# Substitutions in a nanobody against a bacterial plasmid stabilization protein

An aspartate on a strand of this bacterial plasmid stabilization system protein marked the binding site, its negative charge set between an isoleucine and a leucine. The binder was a nanobody, numbered here sequentially along its chain, as is the target. All structures and effects on binding were computed predictions, not measurements.

Target sequence: MRKLVWDSSFKHAFKKHTKNNQKLKELIFTAVDELAKDPFQAKLKTHKLSGQLKGLWACWVEYDCRIIFTFEYDKETNEEIIVLIDLGTHDEVY

Starting nanobody: EVQLVESGGGLVQAGGSLRLSCAASGSILIVLIMGWYRQAPGKQRVVVASIALLGRTDYSNSVKGRFTISRDNAKNTVYLQMNSLKPEDTAVYYCWLRAVGNIQYWGQGTQVTVSS

Modelled complex:
């Protein structure tokens, strides 16, 4: 199980998108937990991004919500970690 | 190690246009937010515009409709197109970037002078 870090941009997007949407909040938490277990599970549909987001990754939360993230190394543990960066709609990401 | 190189400033008549650019060089981290601040003589440095990773923009009220921010992630470059310039836009303009890990970088500033 990988360590996850919530970048401040992800925290901001999370609050904004889930303010009046408890169902989405729970779907995002579920996706985050699954990313920590195995980011490449089929249900997450994890894939590399292209174009202006080249070098970043996206995974599925629901029809019109993706988690944008990247892999980094934790300097103290020398282990790969997942940094959660943003939430976006299909049209914002692609 | 990261350096921000601003360009495009200068002297322009009121009503004119300038395009600022700022490129990040060195060991490049993933840049989440890019933006521009400005500081007029005797005043505090204030935000002009910012652009997030997914392209969402924010502008100060004083520049809305006249200035346009954009970014090119392949070049790690942010741009500010400044149209309909006014003497009150005279300031040193600073490029600003925020990378993963809440790491922030500032440019040295470029002078923009708008004469009437």
């Amino acid at each position: 199980m990988r360590k996850l870090v919530w970048d401040s941009s992800f925290k901001h997007a999370f609050k904004k998108h889930t303010k009046n949407n408890q169902k989405l909040k729970e779907l995002i938490f579920t996706a985050v937990d699954e990313l920590a277990k195995d980011p490449f599970q089929a249900k997450l549909k994890t894939h590399k991004l292209s174009g202006q987001l080249k070098g970043l990754w996206a995974c599925w939360v629901e029809y019109d919500c993706r988690i944008i993230f990247t892999f980094e190394y934790d300097k103290e543990t020398n282990e790969e970690i997942i940094v959660l960066i943003d939430l976006g709609t299909h049209d914002e990401v692609y | 190690e990261v350096q921000l190189v601003e360009s495009g400033g200068g002297l322009v008549q009121a009503g004119g246009s300038l395009r600022l650019s700022c490129a990040a060089s060195g060991s490049i981290l993933i840049v989440l937010i890019m933006g521009w601040y400005r500081q007029a003589p005797g005043k505090q440095r204030v935000v002009v515009a910012s652009i997030a990773l997914l392209g969402r923009t924010d502008y100060s009220n004083s520049v809305k409709g006249r200035f346009t921010i954009s970014r090119d992630n392949a070049k790690n470059t942010v741009y500010l197109q400044m149209n309909s310039l006014k003497p009150e836009d005279t300031a040193v303009y600073y490029c600003w970037l925020r990378a993963v890990g809440n790491i922030q970088y500032w440019g040295q500033g470029t002078q923009v002078t708008v004469s009437s």

That aspartate, Asp86, and the target's Glu92 formed salt bridges with the binder's Arg56 in CDR2. In CDR3, Arg98 paired with the target's Asp7, while aliphatic side chains from CDR1 and CDR2 covered the target's Leu53, Leu56 and Ile85. Each variant was compared with the parent sequence, the best design so far, and replaced it only if predicted to bind better.

## Ile30 to Leu

Under Ile30 to Leu, predicted binding was essentially unaffected. In CDR1, isoleucine had rested against the target's Leu56 and Thr70. Leucine, equally hydrophobic but differently branched, kept only Leu56, suggesting that the Thr70 contact was dispensable.

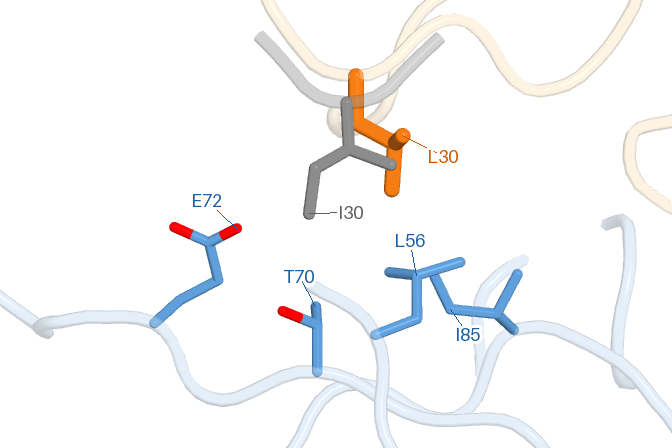
Ile30 to Leu near the target's Leu56 and Thr70, with the old side chain gray, the new one orange and target residues blue. In every panel, a dashed line is a polar contact in that particular model; the discussion ignores those that don't recur across predictions.

## Leu54 to Val, Gly101 to Thr

As far as predicted binding went, Leu54 to Val with Gly101 to Thr was severely detrimental. Leu54, in CDR2, had lain against the target's Leu53 and Asp86, whereas Gly101, in CDR3, had no stable partner. The variant could not be placed reliably, and the two effects could not be separated.

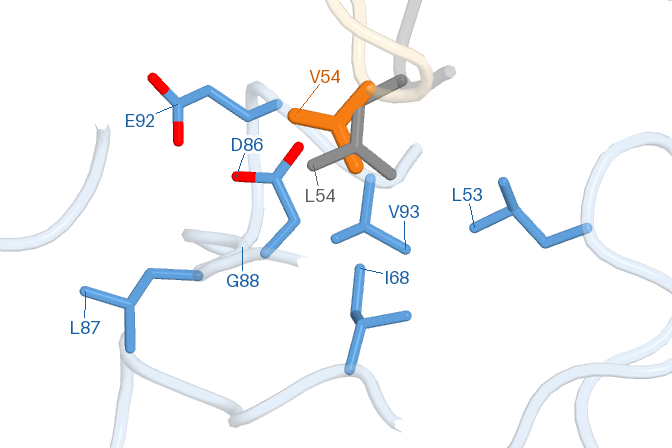
Leu54 to Val beside the target's Leu53, Asp86 and Glu92.

## Leu54 to Lys

Of the parent sequence and the Leu54 to Lys variant, the better predicted binder was the parent, by far. Lysine might seem a natural partner for the target's Asp86, but no dependable binding arrangement emerged. Burying a charge near the target's Leu53 may have cost more than a salt bridge could repay.

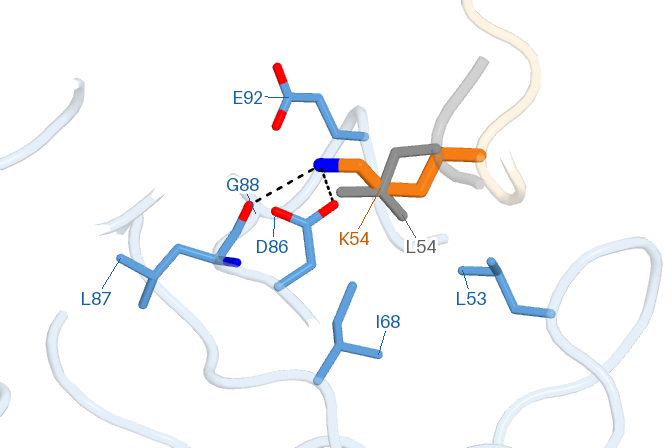
Leu54 to Lys near the target's Leu53 and Asp86.

## Leu32 to Val, Leu54 to Pro

The variant with Leu32 to Val and Leu54 to Pro looked like a much worse binder in the prediction, and its placement was uncertain. Leu32, in CDR1, had covered the target's Ile85. Both side chains shrank, and proline also constrains the backbone, which could have distorted CDR2.

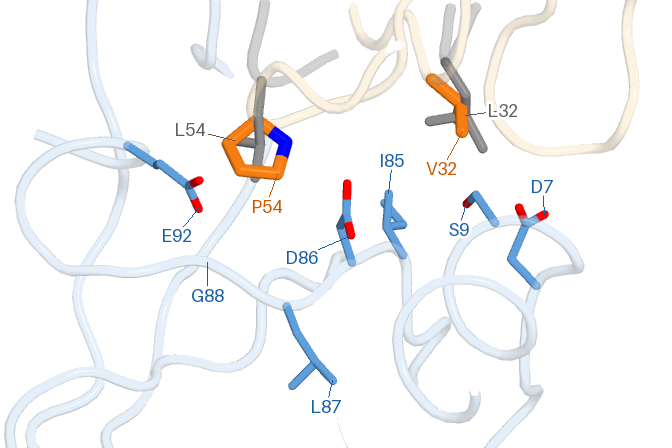
Leu32 to Val and Leu54 to Pro near the target's Ile85 and Asp86.

## Leu32 to Tyr, Arg56 to Tyr

With Leu32 to Tyr and Arg56 to Tyr, predicted affinity sank far below the parent's. No convincing complex formed. One ring may have crowded the target's Ile85, while the other lacked the charge that had engaged its Asp86 and Glu92.

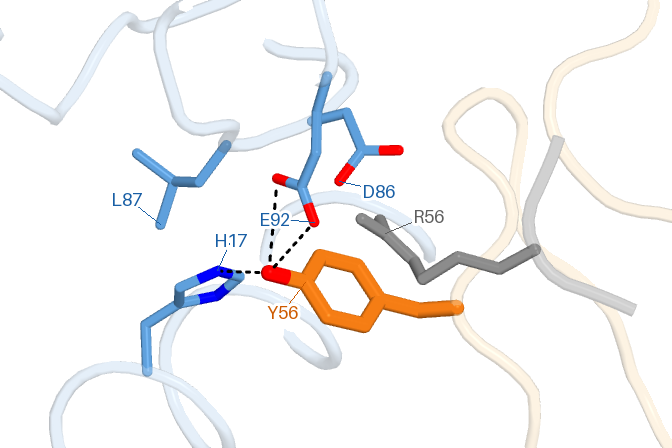
Arg56 to Tyr beside the target's Asp86 and Glu92.

## Leu53 to Asp, Leu54 to Pro, Arg56 to Ser, Gly101 to Leu

Under these four substitutions, predicted binding was far worse, with no trustworthy orientation. The binder's Leu53 had sat against the target's Leu53 and Leu56, an unwelcoming place for aspartate. CDR2 also gave up its other leucine and its arginine, so no single cause could be assigned.

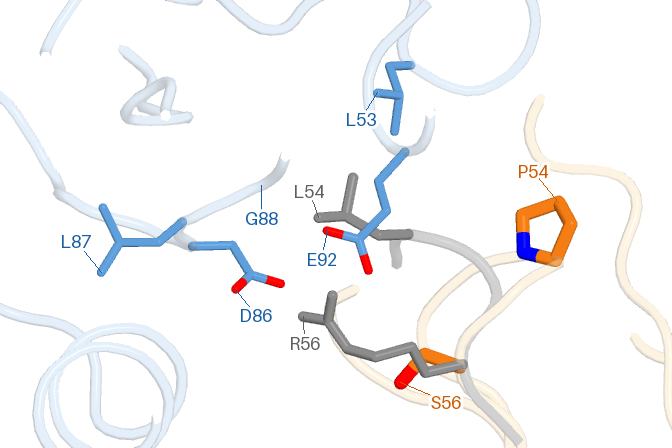
Arg56 to Ser and Leu54 to Pro, overlaid on the earlier pose, near the target's Asp86 and Glu92.

## Leu54 to Asn

For predicted binding, Leu54 to Asn was strongly detrimental. Asparagine resembles leucine in shape but is polar, and the variant found no well-defined position. Together with the lysine result, this suggested that the surface by the target's Leu53 and Asp86 preferred a nonpolar partner.

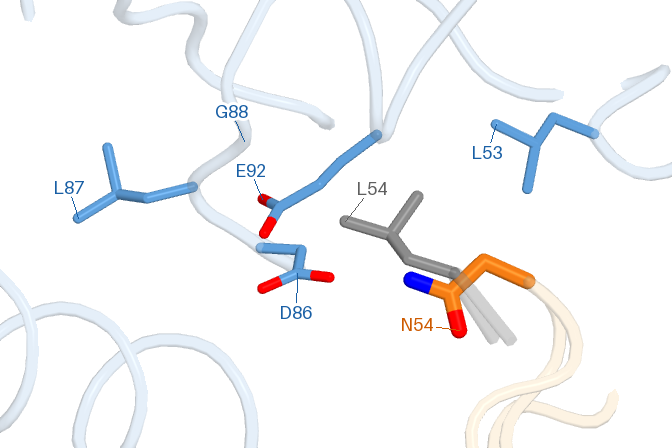
Leu54 to Asn near the target's Leu53 and Asp86.

## Leu32 to Val

Of the parent sequence and the Leu32 to Val variant, the better predicted binder was the variant. Valine kept the contact with the target's Ile85, and the binder's Leu54 newly reached the target's Ile68, perhaps because the shorter side chain let the loops settle closer. This became the parent, and it cast suspicion on proline in the earlier pairing.

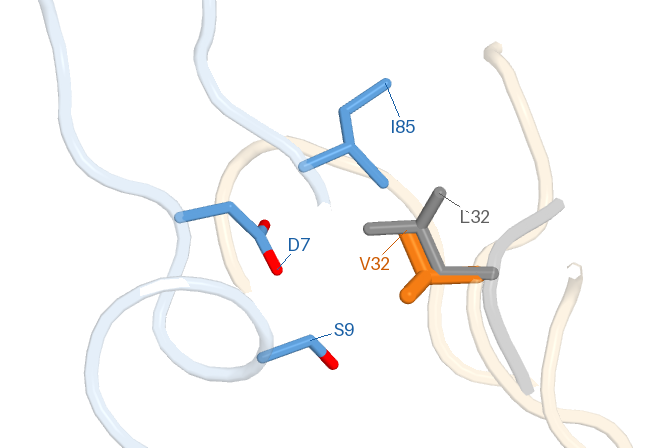
Leu32 to Val beside the target's Asp7, Ser9 and Ile85.

## Leu54 to Phe, Arg56 to Ser, Arg98 to Met, Asn102 to Arg

This variant looked like a far worse binder in the model, which could not position it reliably. It removed both Arg56 and Arg98, the latter having bonded to the target's Asp7, Ser8 and Ser9. Losing those charges was a plausible cause, though phenylalanine added bulk and an arginine replaced Asn102, which had no consistent contact.

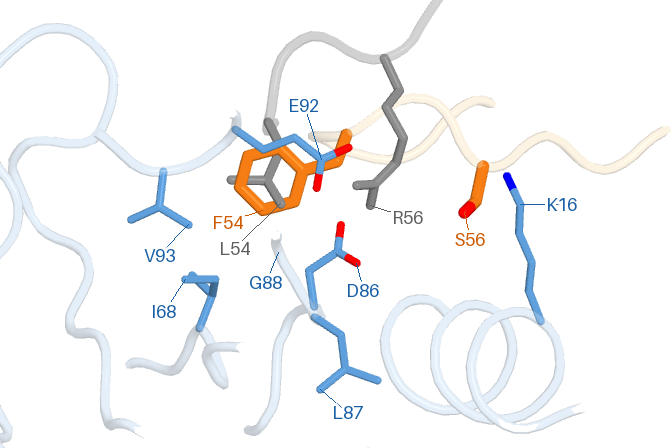
Leu54 to Phe and Arg56 to Ser near the target's Ile68, Asp86 and Glu92.

## Leu54 to Val

With Leu54 to Val alone, predicted affinity fell far below the parent's. Leucine had spanned the target's Leu53, Ile68 and Asp86, whereas valine touched Asp86 and Glu92. The shorter side chain had surrendered the hydrophobic contacts, apparently without compensation.

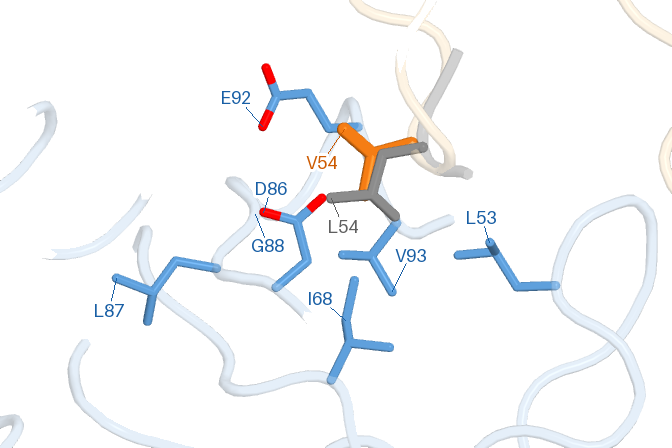
Leu54 to Val among the target's Leu53, Ile68, Asp86 and Glu92.

## Ile30 to Arg, Ile33 to Thr, Leu53 to Ile, Gly101 to Arg

Under these four substitutions, predicted binding was better. Arg30 left the target's Thr70 but stayed against Leu56 and hydrogen-bonded to the Lys54 backbone, using both its aliphatic stem and its polar tip. Arg101 formed a salt bridge with the target's Asp74, where glycine had only grazed Asp7.

The binder's Ile53 kept the target's Leu56 and exchanged Leu53 for Ile85, while Thr33, like its predecessor, just brushed Ser9. The unchanged Val100 gained the target's Val83. Credit could not be divided, and all four entered the parent sequence.

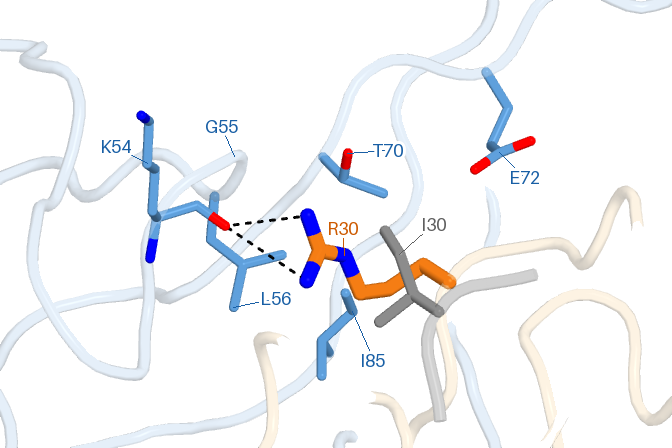
Ile30 to Arg near the target's Lys54, Leu56 and Thr70.

## Asp58 to Glu

As far as predicted binding went, Asp58 to Glu was neutral. This CDR2 aspartate had no lasting contact, and the longer glutamate only skimmed the target's His12, so the position appeared peripheral. The parent kept aspartate.

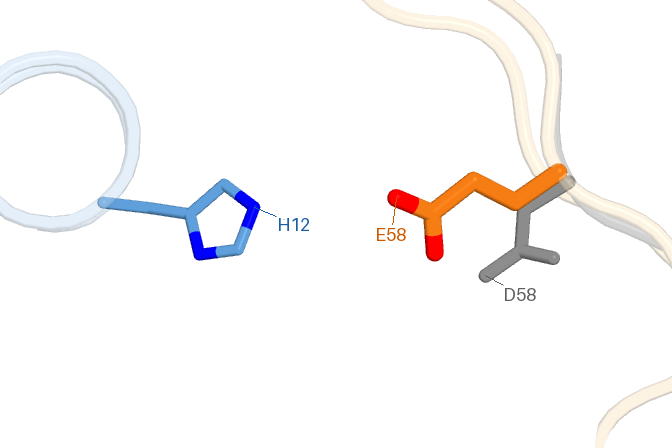
Asp58 to Glu near the target's His12.

## Val32 to Leu, Leu54 to Tyr, Arg56 to Gln, Val100 to Ala

Of the parent sequence and this variant, the parent was much the better predicted binder. The nanobody bound in a different orientation, with Leu32 moving to the target's Leu53 and Leu56, and Ala100 to Asp86. Tyr54 met the target's Gly55 and Thr70 and hydrogen-bonded to Glu72, while Gln56 lay against Lys54. These contacts apparently did not make up for the original ones, including Arg56's salt bridges.

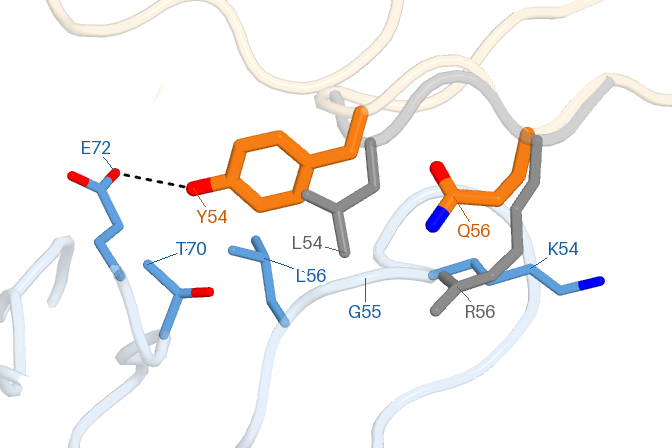
Leu54 to Tyr and Arg56 to Gln near the target's Lys54, Thr70 and Glu72, with the old binder overlaid on the new pose.

## Leu54 to Val with Arg101 present

The Leu54 to Val variant of the current parent looked like a worse binder in the prediction. Valine again traded the target's Leu53 and Ile68 for Glu92. The effect also reached CDR3, where Val100 lost the target's Glu72 and Val83, and Arg101 its salt bridge to Asp74.

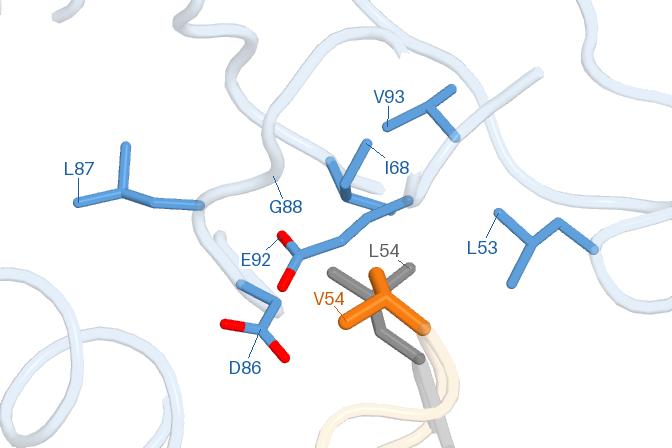
Leu54 to Val near the target's Leu53, Ile68 and Glu92.

## Leu54 to Val, Val100 to Leu

With Leu54 to Val and Val100 to Leu, predicted affinity rose above the parent's. Val54 sat as in the preceding variant, but Leu100 lay against the target's Glu72 and Ile85, where the parent's valine had met Glu72 and Val83. Arg101 switched its salt bridge from Asp74 to Glu72, and Arg30 added a hydrogen bond to the target's Gln52 backbone.

Only Leu100 distinguished this variant from the preceding one, so its longer reach plausibly compensated for the shorter residue in CDR2. Both substitutions were carried forward.

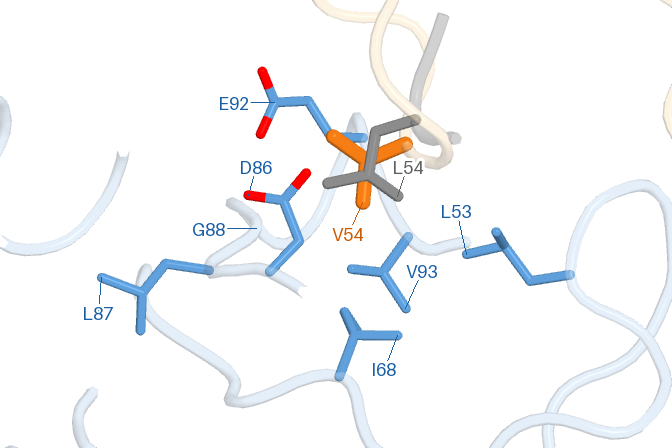
Leu54 to Val beside the target's Asp86 and Glu92.

## Arg30 to Lys, Val32 to Pro, Val54 to Ser, Leu100 to Ala

Under these four substitutions, predicted binding was far worse, and no credible complex emerged. Lysine lacked the guanidinium group of Arg30, which had bonded to the target's backbone. Proline and alanine replaced the residues covering the target's Ile85, and serine made position 54 polar. Any of these could have contributed.

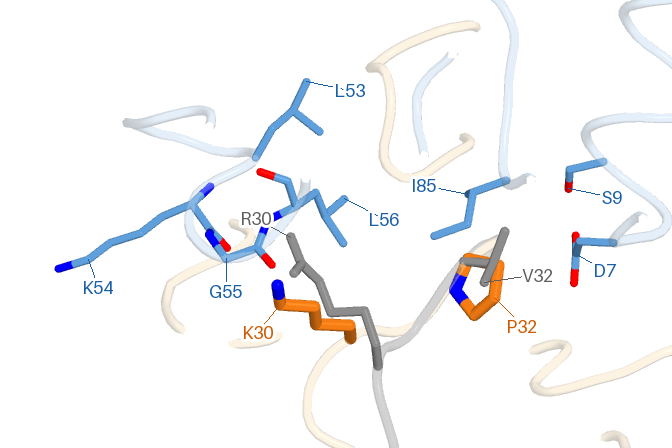
Arg30 to Lys and Val32 to Pro, overlaid on the earlier pose, near the target's Lys54, Leu56 and Ile85.

## Leu100 to Tyr

For predicted binding, Leu100 to Tyr was highly detrimental. The ring kept the target's Glu72 but met Thr70 instead of Ile85, and Arg30 lost its bond to the Gln52 backbone. A broad, rigid side chain seemed to fit this stretch of sheet less well than leucine.

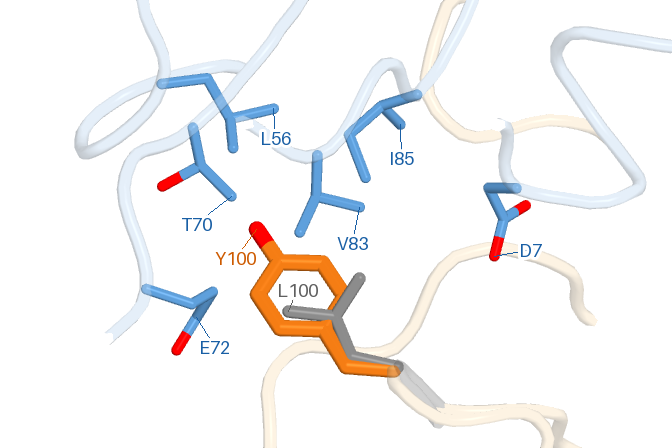
Leu100 to Tyr among the target's Thr70, Glu72 and Ile85.

## Leu29 to Ser, Arg30 to Ile, Val32 to Ile, Val54 to Leu

Of the parent sequence and this variant, neither was clearly the better predicted binder. Position 29 stayed out of contact, and Ile30 exchanged arginine's hydrogen bonds for contact with the target's Thr70. Ile32 touched the target's Asp7 and Ile85, Leu54 regained Leu53 and Ile68 and reached Val93, and Leu100 slid from Ile85 to Thr70. Gains and losses may have cancelled, and the parent was retained.

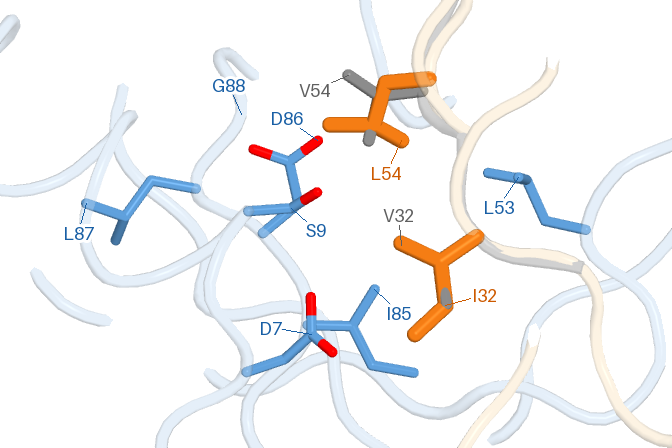
Val54 to Leu and Val32 to Ile near the target's Asp7, Leu53, Ile85 and Asp86.

## Thr33 to Ser, Leu100 to His

The variant with Thr33 to Ser and Leu100 to His looked like a far worse binder in the model. Serine lost threonine's hydrogen bond to the target's Ser9, and histidine met Glu72 and Val83 rather than Ile85. Val32 also left Ile85, and Arg30 lost its bonds to the target's backbone. The tyrosine result made histidine a suspect, though it was not tested alone.

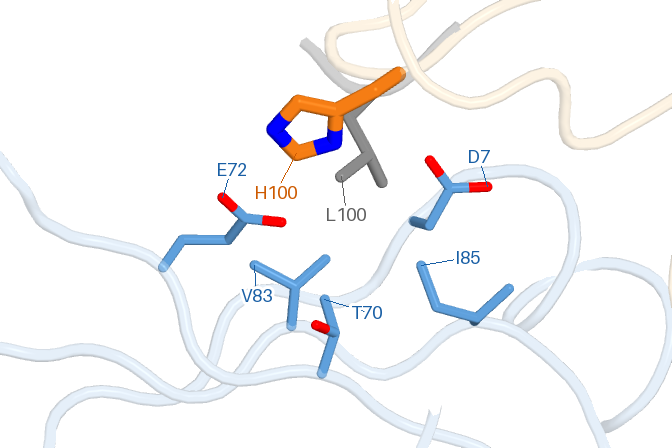
Leu100 to His near the target's Glu72, Val83 and Ile85.

## What the target favored

The best design carried Arg30, Val32, Thr33, Ile53, Val54, Leu100 and Arg101. It was predicted to bind far better than the starting nanobody, with a confidently modelled interface.

Final nanobody: EVQLVESGGGLVQAGGSLRLSCAASGSILRVVTMGWYRQAPGKQRVVVASIAIVGRTDYSNSVKGRFTISRDNAKNTVYLQMNSLKPEDTAVYYCWLRALRNIQYWGQGTQVTVSS

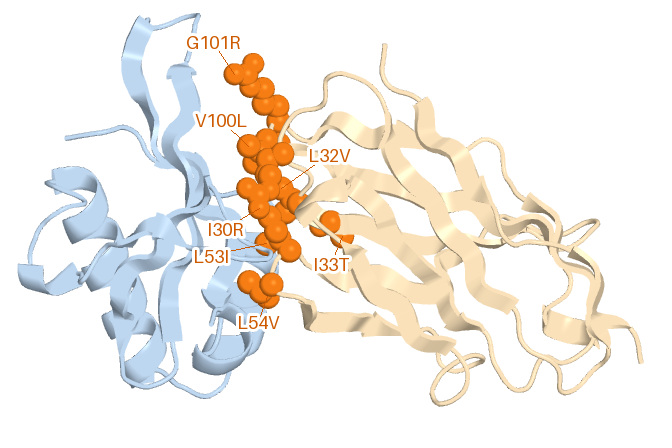
The final complex, with the target pale blue, the binder pale orange and side chains differing from the start as orange spheres.

The predictions favored an aliphatic center, with the binder's Val32 and Leu100 over the target's Ile85 and its Ile53 against Leu56. Position 54 needed a nonpolar side chain of modest size: leucine worked, and valine did so only alongside Leu100.

Around that center, the favored designs set arginines against acids: Arg56 at the target's Asp86, despite the nearby positive Lys16, Arg98 at Asp7, and Arg101 at Glu72. Hydrogen bonds ran from Thr33 to the target's Ser9, and from Arg30 and the framework's Asn73 to the backbone around Gln52, although position 30 also accepted aliphatic residues.

The predictions disfavored lysine or asparagine at position 54 and tyrosine at position 100. Prolines, other rings in the center and removal of Arg56 or Arg98 also appeared best avoided, though these were only tested in combination.